Design review of a minibinder against a Streptomyces ABM domain protein

This site asks a binder to cover nonpolar side chains while accommodating the acidic and basic groups around them, on a surface made of helix, loop and strand. The target is an ABM domain-containing protein from Streptomyces, and the binder is a helical protein of 91 residues. All structures and changes in binding described here are predictions, not measurements.

Target sequence: MPFTEVVTFRLREGVRTEDFLAAAFRMDREFQPTQPGYLPGSRRTLRSPDGTWMISVDWETVQDSENSQAAFADAGEITEAYLGAMDPDSARIETWELFIPPAQ

Starting design: MEETREFVREEIEYLLENPDELGLSEPLRDFLEAIGENVDDIFEGGSASGMFVLLILKVMYYIFKRNGMDELADEVEEQIRALREAMREAR

Backbone model:
């Protein structure tokens, strides 16, 4: 059963948007594709008008997303640059069941 | 939940007193500093979810584990289990 993992956060004061985007896109290239159950091409980096950021990622199962959180916590420099950009008191992680339209 | 909050507060202080010895990267130090400055807000639910607190605990677990601090890593694992149980009961 596929799920979407949604992470929302604001950036810490002083973090430049281009530095955050470099870290986020490094995650796209170097971390996300190695994660079992990741649905290729599904990682999105979004910003709302009020400055809140959202990362969404689709997974084959909710367990795959939880396993990737452990891998994320252990992944070293790549994930630490991305994690260090977040304001932690603003951060939320949610999982949503994903319903995919049938192929035509 | 109060127990986990105080655990996080105490261990964040420890981590930030020993950053070079623990091999903390600059971005990771920044993250941990922000947690330490905001620990009460994070746990009062105003701006953080229980799922994000679980991620914080997992980061702490791997810092301790990679530094050979198995007893502290085990304590973090116990806090992870306690938090998961508290989140389940709140449903």
């Amino acid at each position: 059963m596929p799920f979407t993992e949604v992470v929302t956060f604001r950036l810490r004061e002083g973090v430049r948007t281009e530095d955050f985007l470099a870290a986020a896109f490094r995650m796209d290239r170097e971390f996300q594709p190695t994660q079992p159950g990741y649905l290729p091409g599904s990682r999105r980096t979004l910003r709302s008008p009020d400055g809140t950021w959202m990362i969404s990622v689709d997974w084959e199962t909710v367990q795959d997303s939880e396993n990737s959180q452990a891998a994320f916590a252990d992944a070293g420099e790549i994930t630490e640059a991305y994690l260090g950009a977040m304001d932690p008191d603003s951060a939320r992680i949610e999982t949503w069941e994903l319903f995919i339209p049938p192929a035509q | 939940m109060e127990e986990t909050r105080e655990f996080v507060r105490e261990e964040i202080e420890y981590l930030l007193e020993n950053p070079d010895e623990l091999g903390l990267s600059e971005p990771l130090r920044d993250f941990l500093e922000a947690i330490g400055e905001n620990v009460d807000d994070i746990f009062e639910g105003g701006s953080a979810s229980g799922m994000f607190v679980l991620l914080i605990l997992k980061v702490m677990y791997y810092i301790f584990k990679r530094n050979g601090m198995d007893e502290l890593a085990d304590e973090v694992e116990e806090q992870i289990r306690a938090l998961r149980e508290a989140m389940r009961e709140a449903r």

Substitutions are always in the binder, and the residues they touch are the target's. Each trial is compared with the working design, the best one so far.

Trial 1 makes Y14S and D30G. Y14, in the first helix, has no steady target contact, while D30, in the second, forms a salt bridge with R12. The predicted grip on the target tightens, and this becomes the working design. S14 stays off the interface and G30 only grazes R12, but binder A48 gains a backbone hydrogen bond with I93 and binder F52 reaches M86. A small resettling may outweigh the lost salt bridge.

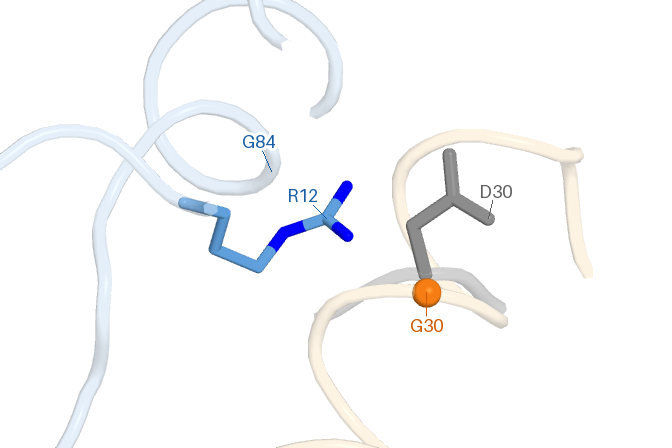
D30G near target R12 and G84, with the old side chain gray, the new one orange and target residues blue. Throughout, dashed lines are the polar contacts of just the one model drawn; the text follows the consensus of the predictions, so the two can differ.

Trial 2 makes P27F and L55R. P27, in the second helix, rests on A81, and L55, in the third, rests on F72. Predicted engagement is greatly reduced, and no reliable bound arrangement emerges. Placing a charge against a nonpolar patch is a plausible cause, though the bulk of F27 could also matter.

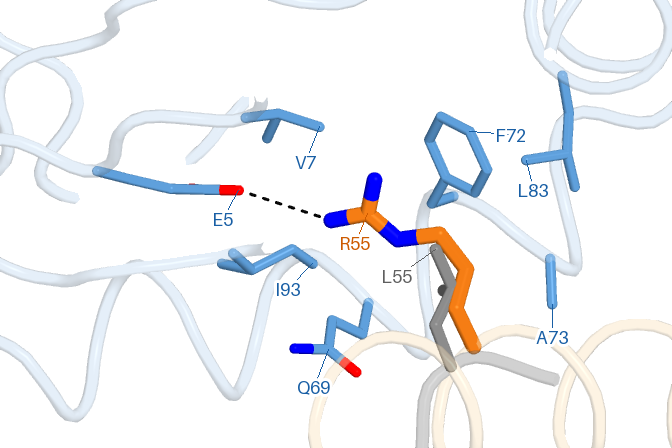
L55R among target Q69, F72, L83 and I93.

Trial 3 combines L28A, A48K, F52Q and L55F. L28 touches E80, A48 lies along the strand at R92 to E94, F52 covers L83, M86, P88, A91 and I93, and L55 meets F72. Against the working design, modelled binding is much weaker, with no dependable placement. Making the widely connected F52 polar is one suspect among four.

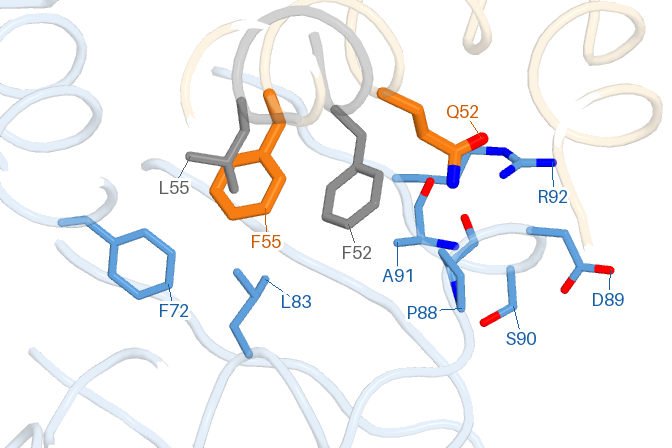
L55F and F52Q, overlaid on the earlier design's pose, near target F72, L83 and P88.

Trial 4 makes S25K and F31L. S25, in a loop, hydrogen-bonds to E80, and F31, in the second helix, lies against L83, G84 and P88. The computed interface is far worse, and its geometry is uncertain. Leucine may not replace the ring's broad surface, or lysine may be too long for serine's bond.

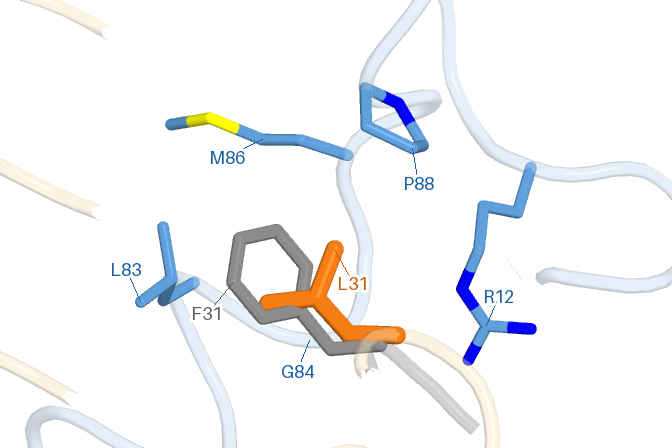
F31L near target L83, G84 and P88.

Trial 5 makes I35T and D41S in the second helix. I35 touches P88, and D41 sits close to the like-charged D89. The modelled hold tightens, and both substitutions are kept. T35 still touches P88, while S41 hydrogen-bonds to D89. Turning a repulsion into a hydrogen bond is the likeliest explanation.

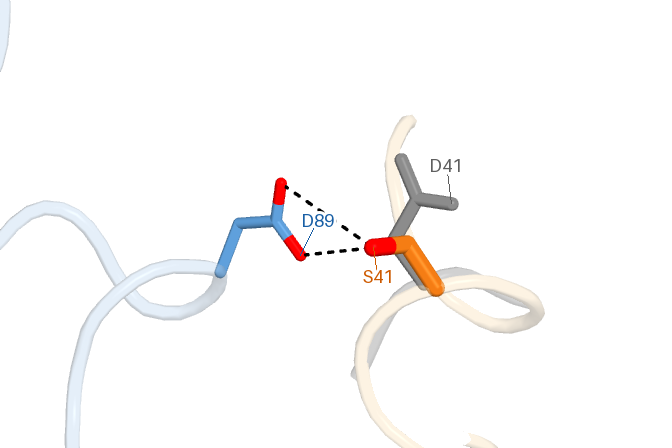
D41S beside target D89.

Trial 6 makes I42S and L55F. I42 lies against P88 and D89, and L55 against F72. Engagement is predicted to fall sharply. S42 scarcely reaches its partners. F55 adds Q69 and L83, but binder V59 loses A73. The ring may crowd the third helix while serine leaves the target loop poorly covered.

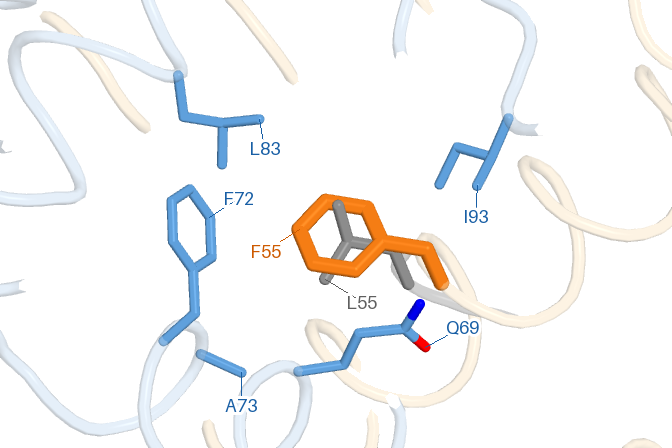
L55F near target Q69, F72, A73 and L83.

Trial 7 makes N38F and S41K, where N38 touches D89 and S41 hydrogen-bonds to it. Relative to the working design, expected binding is much weaker. Both new side chains touch D89, but lysine forms no salt bridge. The carboxylate probably loses a polar partner while gaining a ring that hinders its hydration.

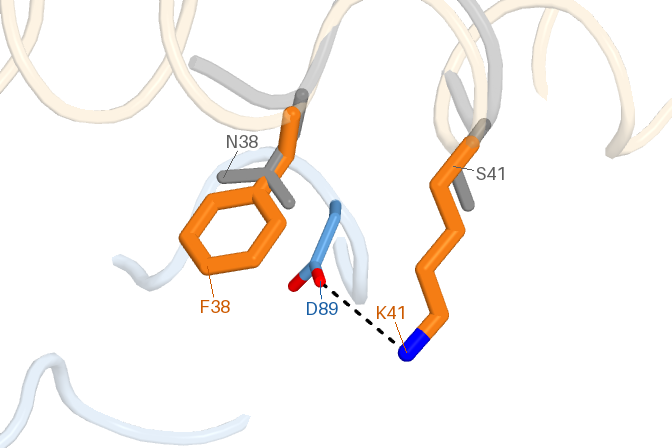
S41K and N38F around target D89.

Trial 8 combines S25N, A34R, I42A and L55M. S25 bonds to E80, A34 and I42 both meet P88, and L55 meets F72. The interface is predicted to be far worse, and the binder finds no convincing position. Lost packing at 42, or a positive charge near target R12, could contribute.

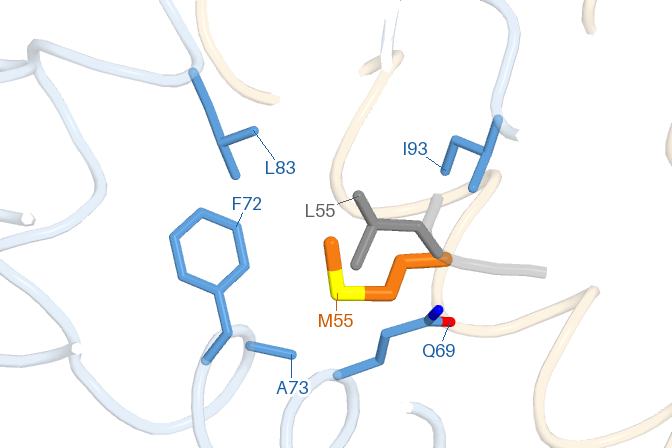
L55M near target F72, L83 and I93.

Trial 9 makes F31A and A34G. Both original residues touch P88, and F31 also touches L83. The computed grip loosens greatly. A31 keeps only L83, G34 hardly reaches P88, and binder F52 loses M86. Uncovering the proline is the probable cost, and glycine may also weaken the helix.

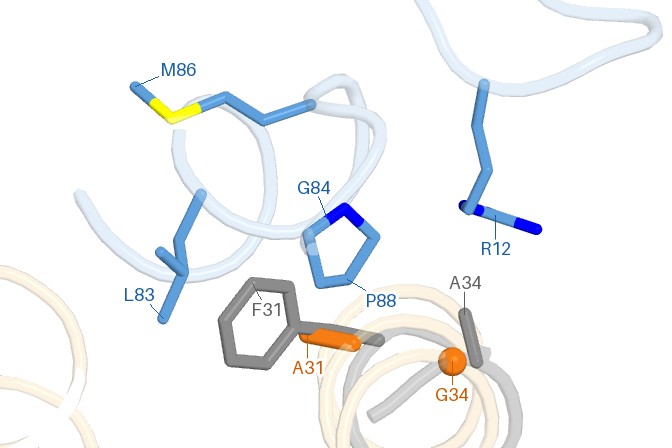
F31A and A34G near target L83, M86 and P88.

Trial 10 combines F31Y, A34L, F52K and Y62R. F31, A34 and F52 surround P88, while Y62, in the third helix, touches A73 and D74. Modelled engagement drops steeply. Y31 keeps its contacts, L34 adds R12 and R62 retains only D74. K52 holds only A91, and binder A48 loses the strand. Losing the nonpolar cover at 52 seems the main problem.

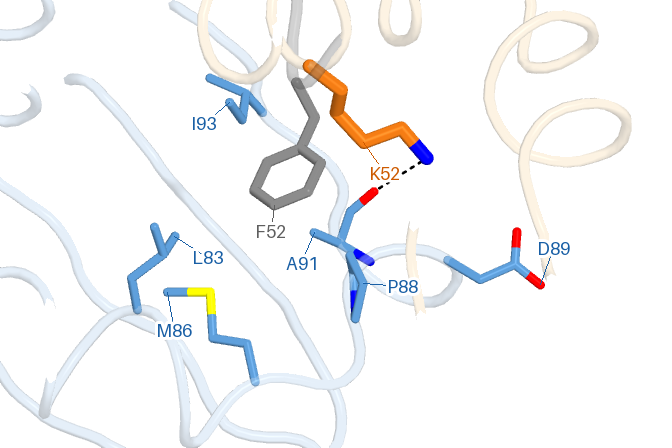
F52K near target M86, P88, A91 and I93.

Trial 11 combines A34K, S41N, L55K and R66A. A34 touches P88, S41 bonds to D89, L55 touches F72, and binder R66 forms a salt bridge with E80. Predicted binding is much weaker than the working design's. K34 adds D87, but the D89 bond and E80 bridge disappear, and K55 brings a charge beside F72. Several penalties probably accumulate.

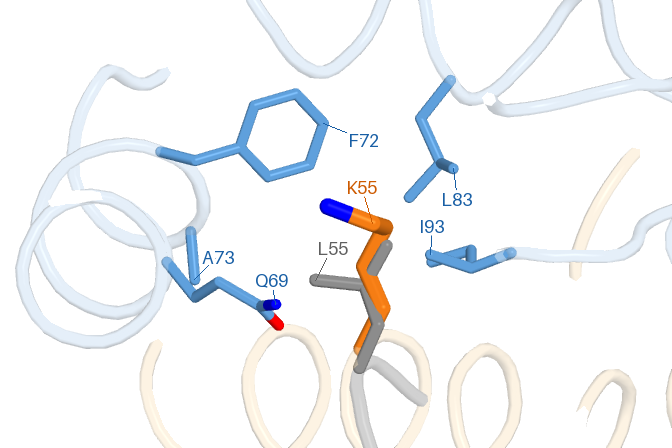
L55K near target F72, L83 and I93.

Trial 12 combines P27G, S41L, S49N and K58R. P27 touches A81, S41 bonds to D89, S49 touches R92, and K58 bonds to Q69. The interface is expected to be far worse. G27 leaves A81, L41 touches D89 without bonding, N49 stays on R92, and R58 moves to A70. Binder A48 also loses its backbone bond to I93, so the shortfall may lie in lost hydrogen bonds.

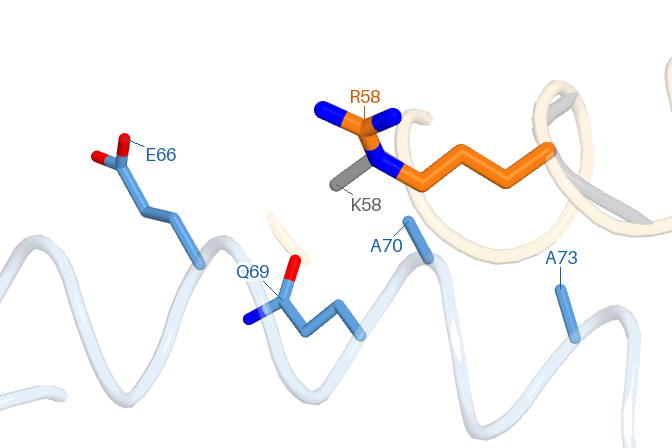
K58R near target E66, Q69 and A70.

Trial 13 combines F31H, F52A, L55F and K58R. The two phenylalanines share P88, L55 meets F72, and K58 bonds to Q69. The predicted hold loosens markedly. The binder shifts, with F55 moving into much of the old F52 site, H31 bonding to the M86 backbone and R58 pairing with E5. These contacts apparently cannot replace the original packing and the lost I93 backbone bond.

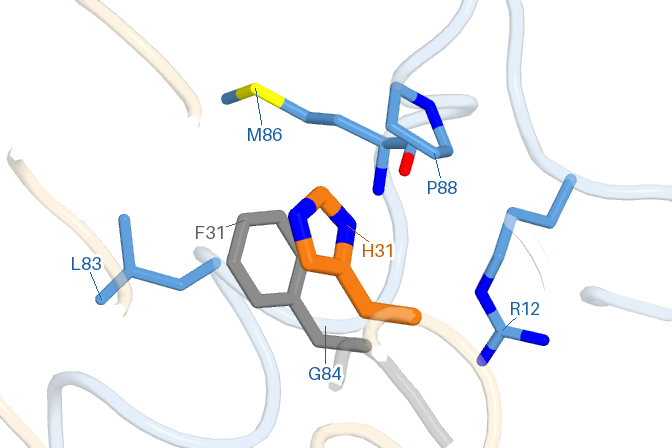
F31H near target G84, M86 and P88.

Trial 14 makes F52L and L55I. F52 spans M86, P88, A91 and I93, and L55 touches F72. Computed engagement is greatly reduced. L52 reaches only A91, I55 trades F72 for I93, and the backbone bond from binder A48 goes. Both replacements are hydrophobic, which suggests that size and shape matter here too.

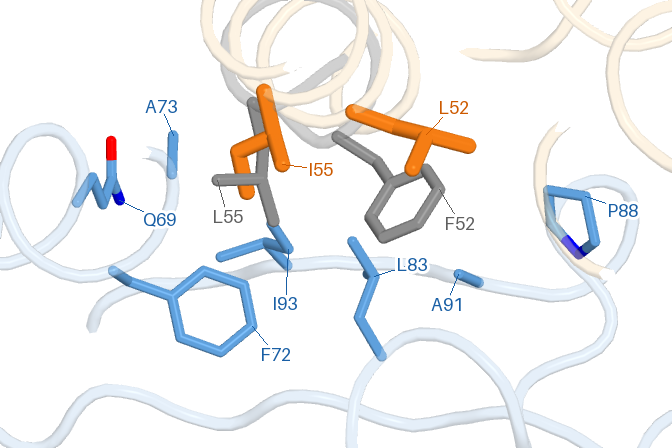
F52L and L55I near target F72, P88, A91 and I93.

Trial 15 combines A34D, A48G, S49A and K58R. A34 touches P88, A48 and S49 lie along the target strand, and K58 bonds to Q69. Modelled binding is stronger than the working design's, and all four carry forward. D34 keeps P88 and forms a salt bridge with R12. G48 retains the I93 backbone bond, A49 touches R92, R58 touches A70, and the backbone of binder G45 now bonds to R92. The new salt bridge and a closer approach to the strand may both help.

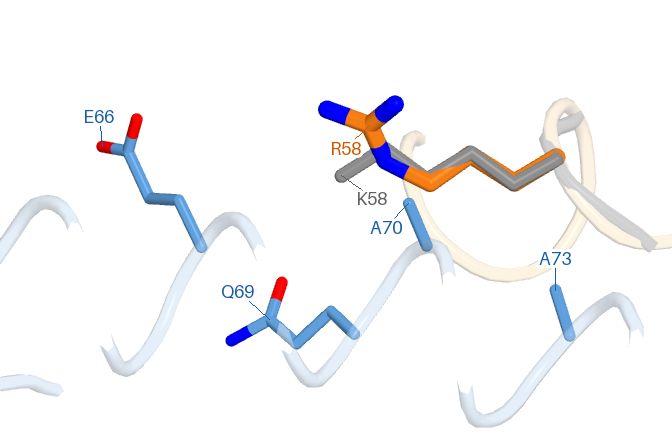
K58R beside target Q69, A70 and A73.

Trial 16 makes G50L and Y62R. G50 has no steady target contact, and Y62 touches A73 and D74. The predicted interface is better, and this becomes the working design. R62 keeps both contacts and adds a salt bridge with D74, while L50 stays off the target and may steady the third helix. The different result for Y62R in trial 10 may reflect its companions there.

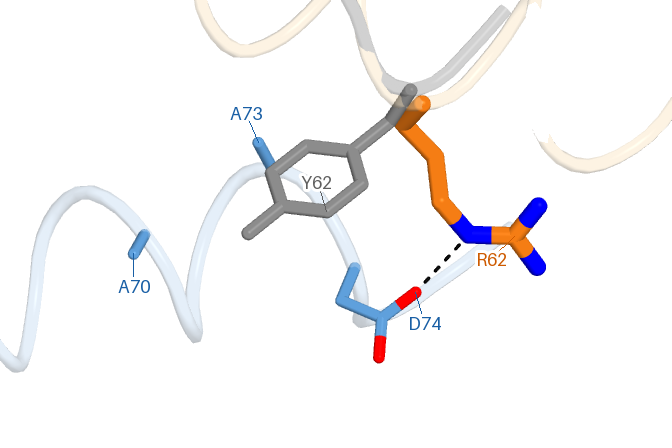
Y62R near target A70, A73 and D74.

Trial 17 makes D34W and F52M. D34 pairs with R12 and touches P88, while F52 covers five residues from L83 to I93. The expected grip loosens greatly, leaving no trustworthy bound structure. Tryptophan cannot keep the salt bridge, and flexible methionine may fill the ring's place poorly.

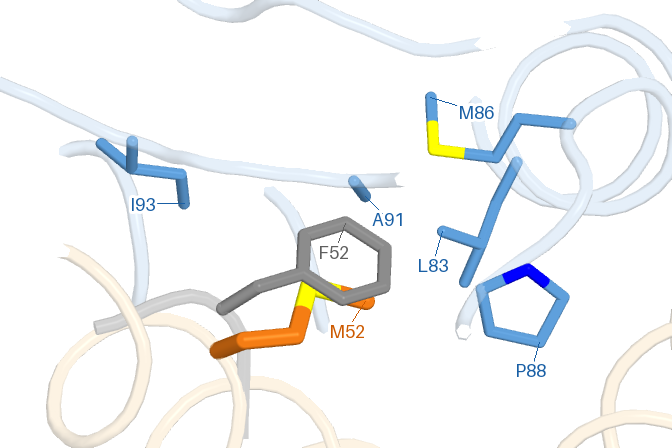
F52M near target L83, M86, P88 and I93.

Trial 18 makes G30Y and T35Y. G30 grazes R12, and T35 touches P88. Predicted engagement is reduced, and neither is kept. The tyrosines reach no new partners, and binder F52 loses P88, although binder L55 and I56 each gain a contact. The extra bulk may disturb packing, but the contacts do not settle the cause.

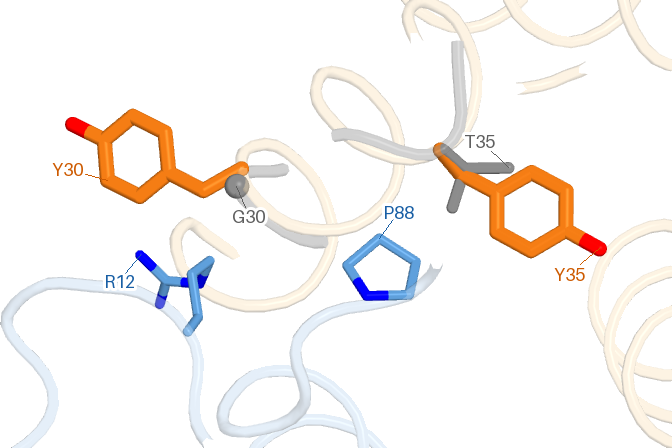
T35Y and G30Y near target R12 and P88.

The best design is that of trial 16, with a confidently modelled interface and predicted binding far better than the start's. It carries Y14S, D30G, A34D, I35T, D41S, A48G, S49A, G50L, K58R and Y62R.

Final design: MEETREFVREEIESLLENPDELGLSEPLRGFLEDTGENVDSIFEGGSGALMFVLLILRVMYRIFKRNGMDELADEVEEQIRALREAMREAR

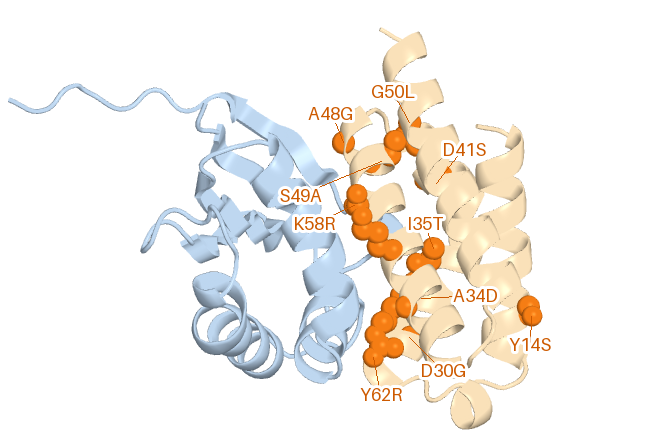
The final complex, with the target pale blue, the binder pale orange and side chains that differ from the start as orange spheres.

The predictions favor a nonpolar center of binder F31, I42, F52 and L55, covering target F72, L83, M86, P88, A91 and I93. Every trial that alters one of these fares far worse, though no substitution is tested alone. Along the strand, they favor small residues at binder 48 and 49, with the backbone bond to target I93 intact.

Around that center, the predictions favor matched polar partners: binder S25 and R66 for target E80, an aspartate at 34 for R12, a serine at 41 for D89, a long basic residue at 58 for Q69, and an arginine at 62 for D74. They argue against shrinking or charging the center, reshaping L55, adding bulk around target P88, and facing target D89 with an acid or a large hydrophobic side chain.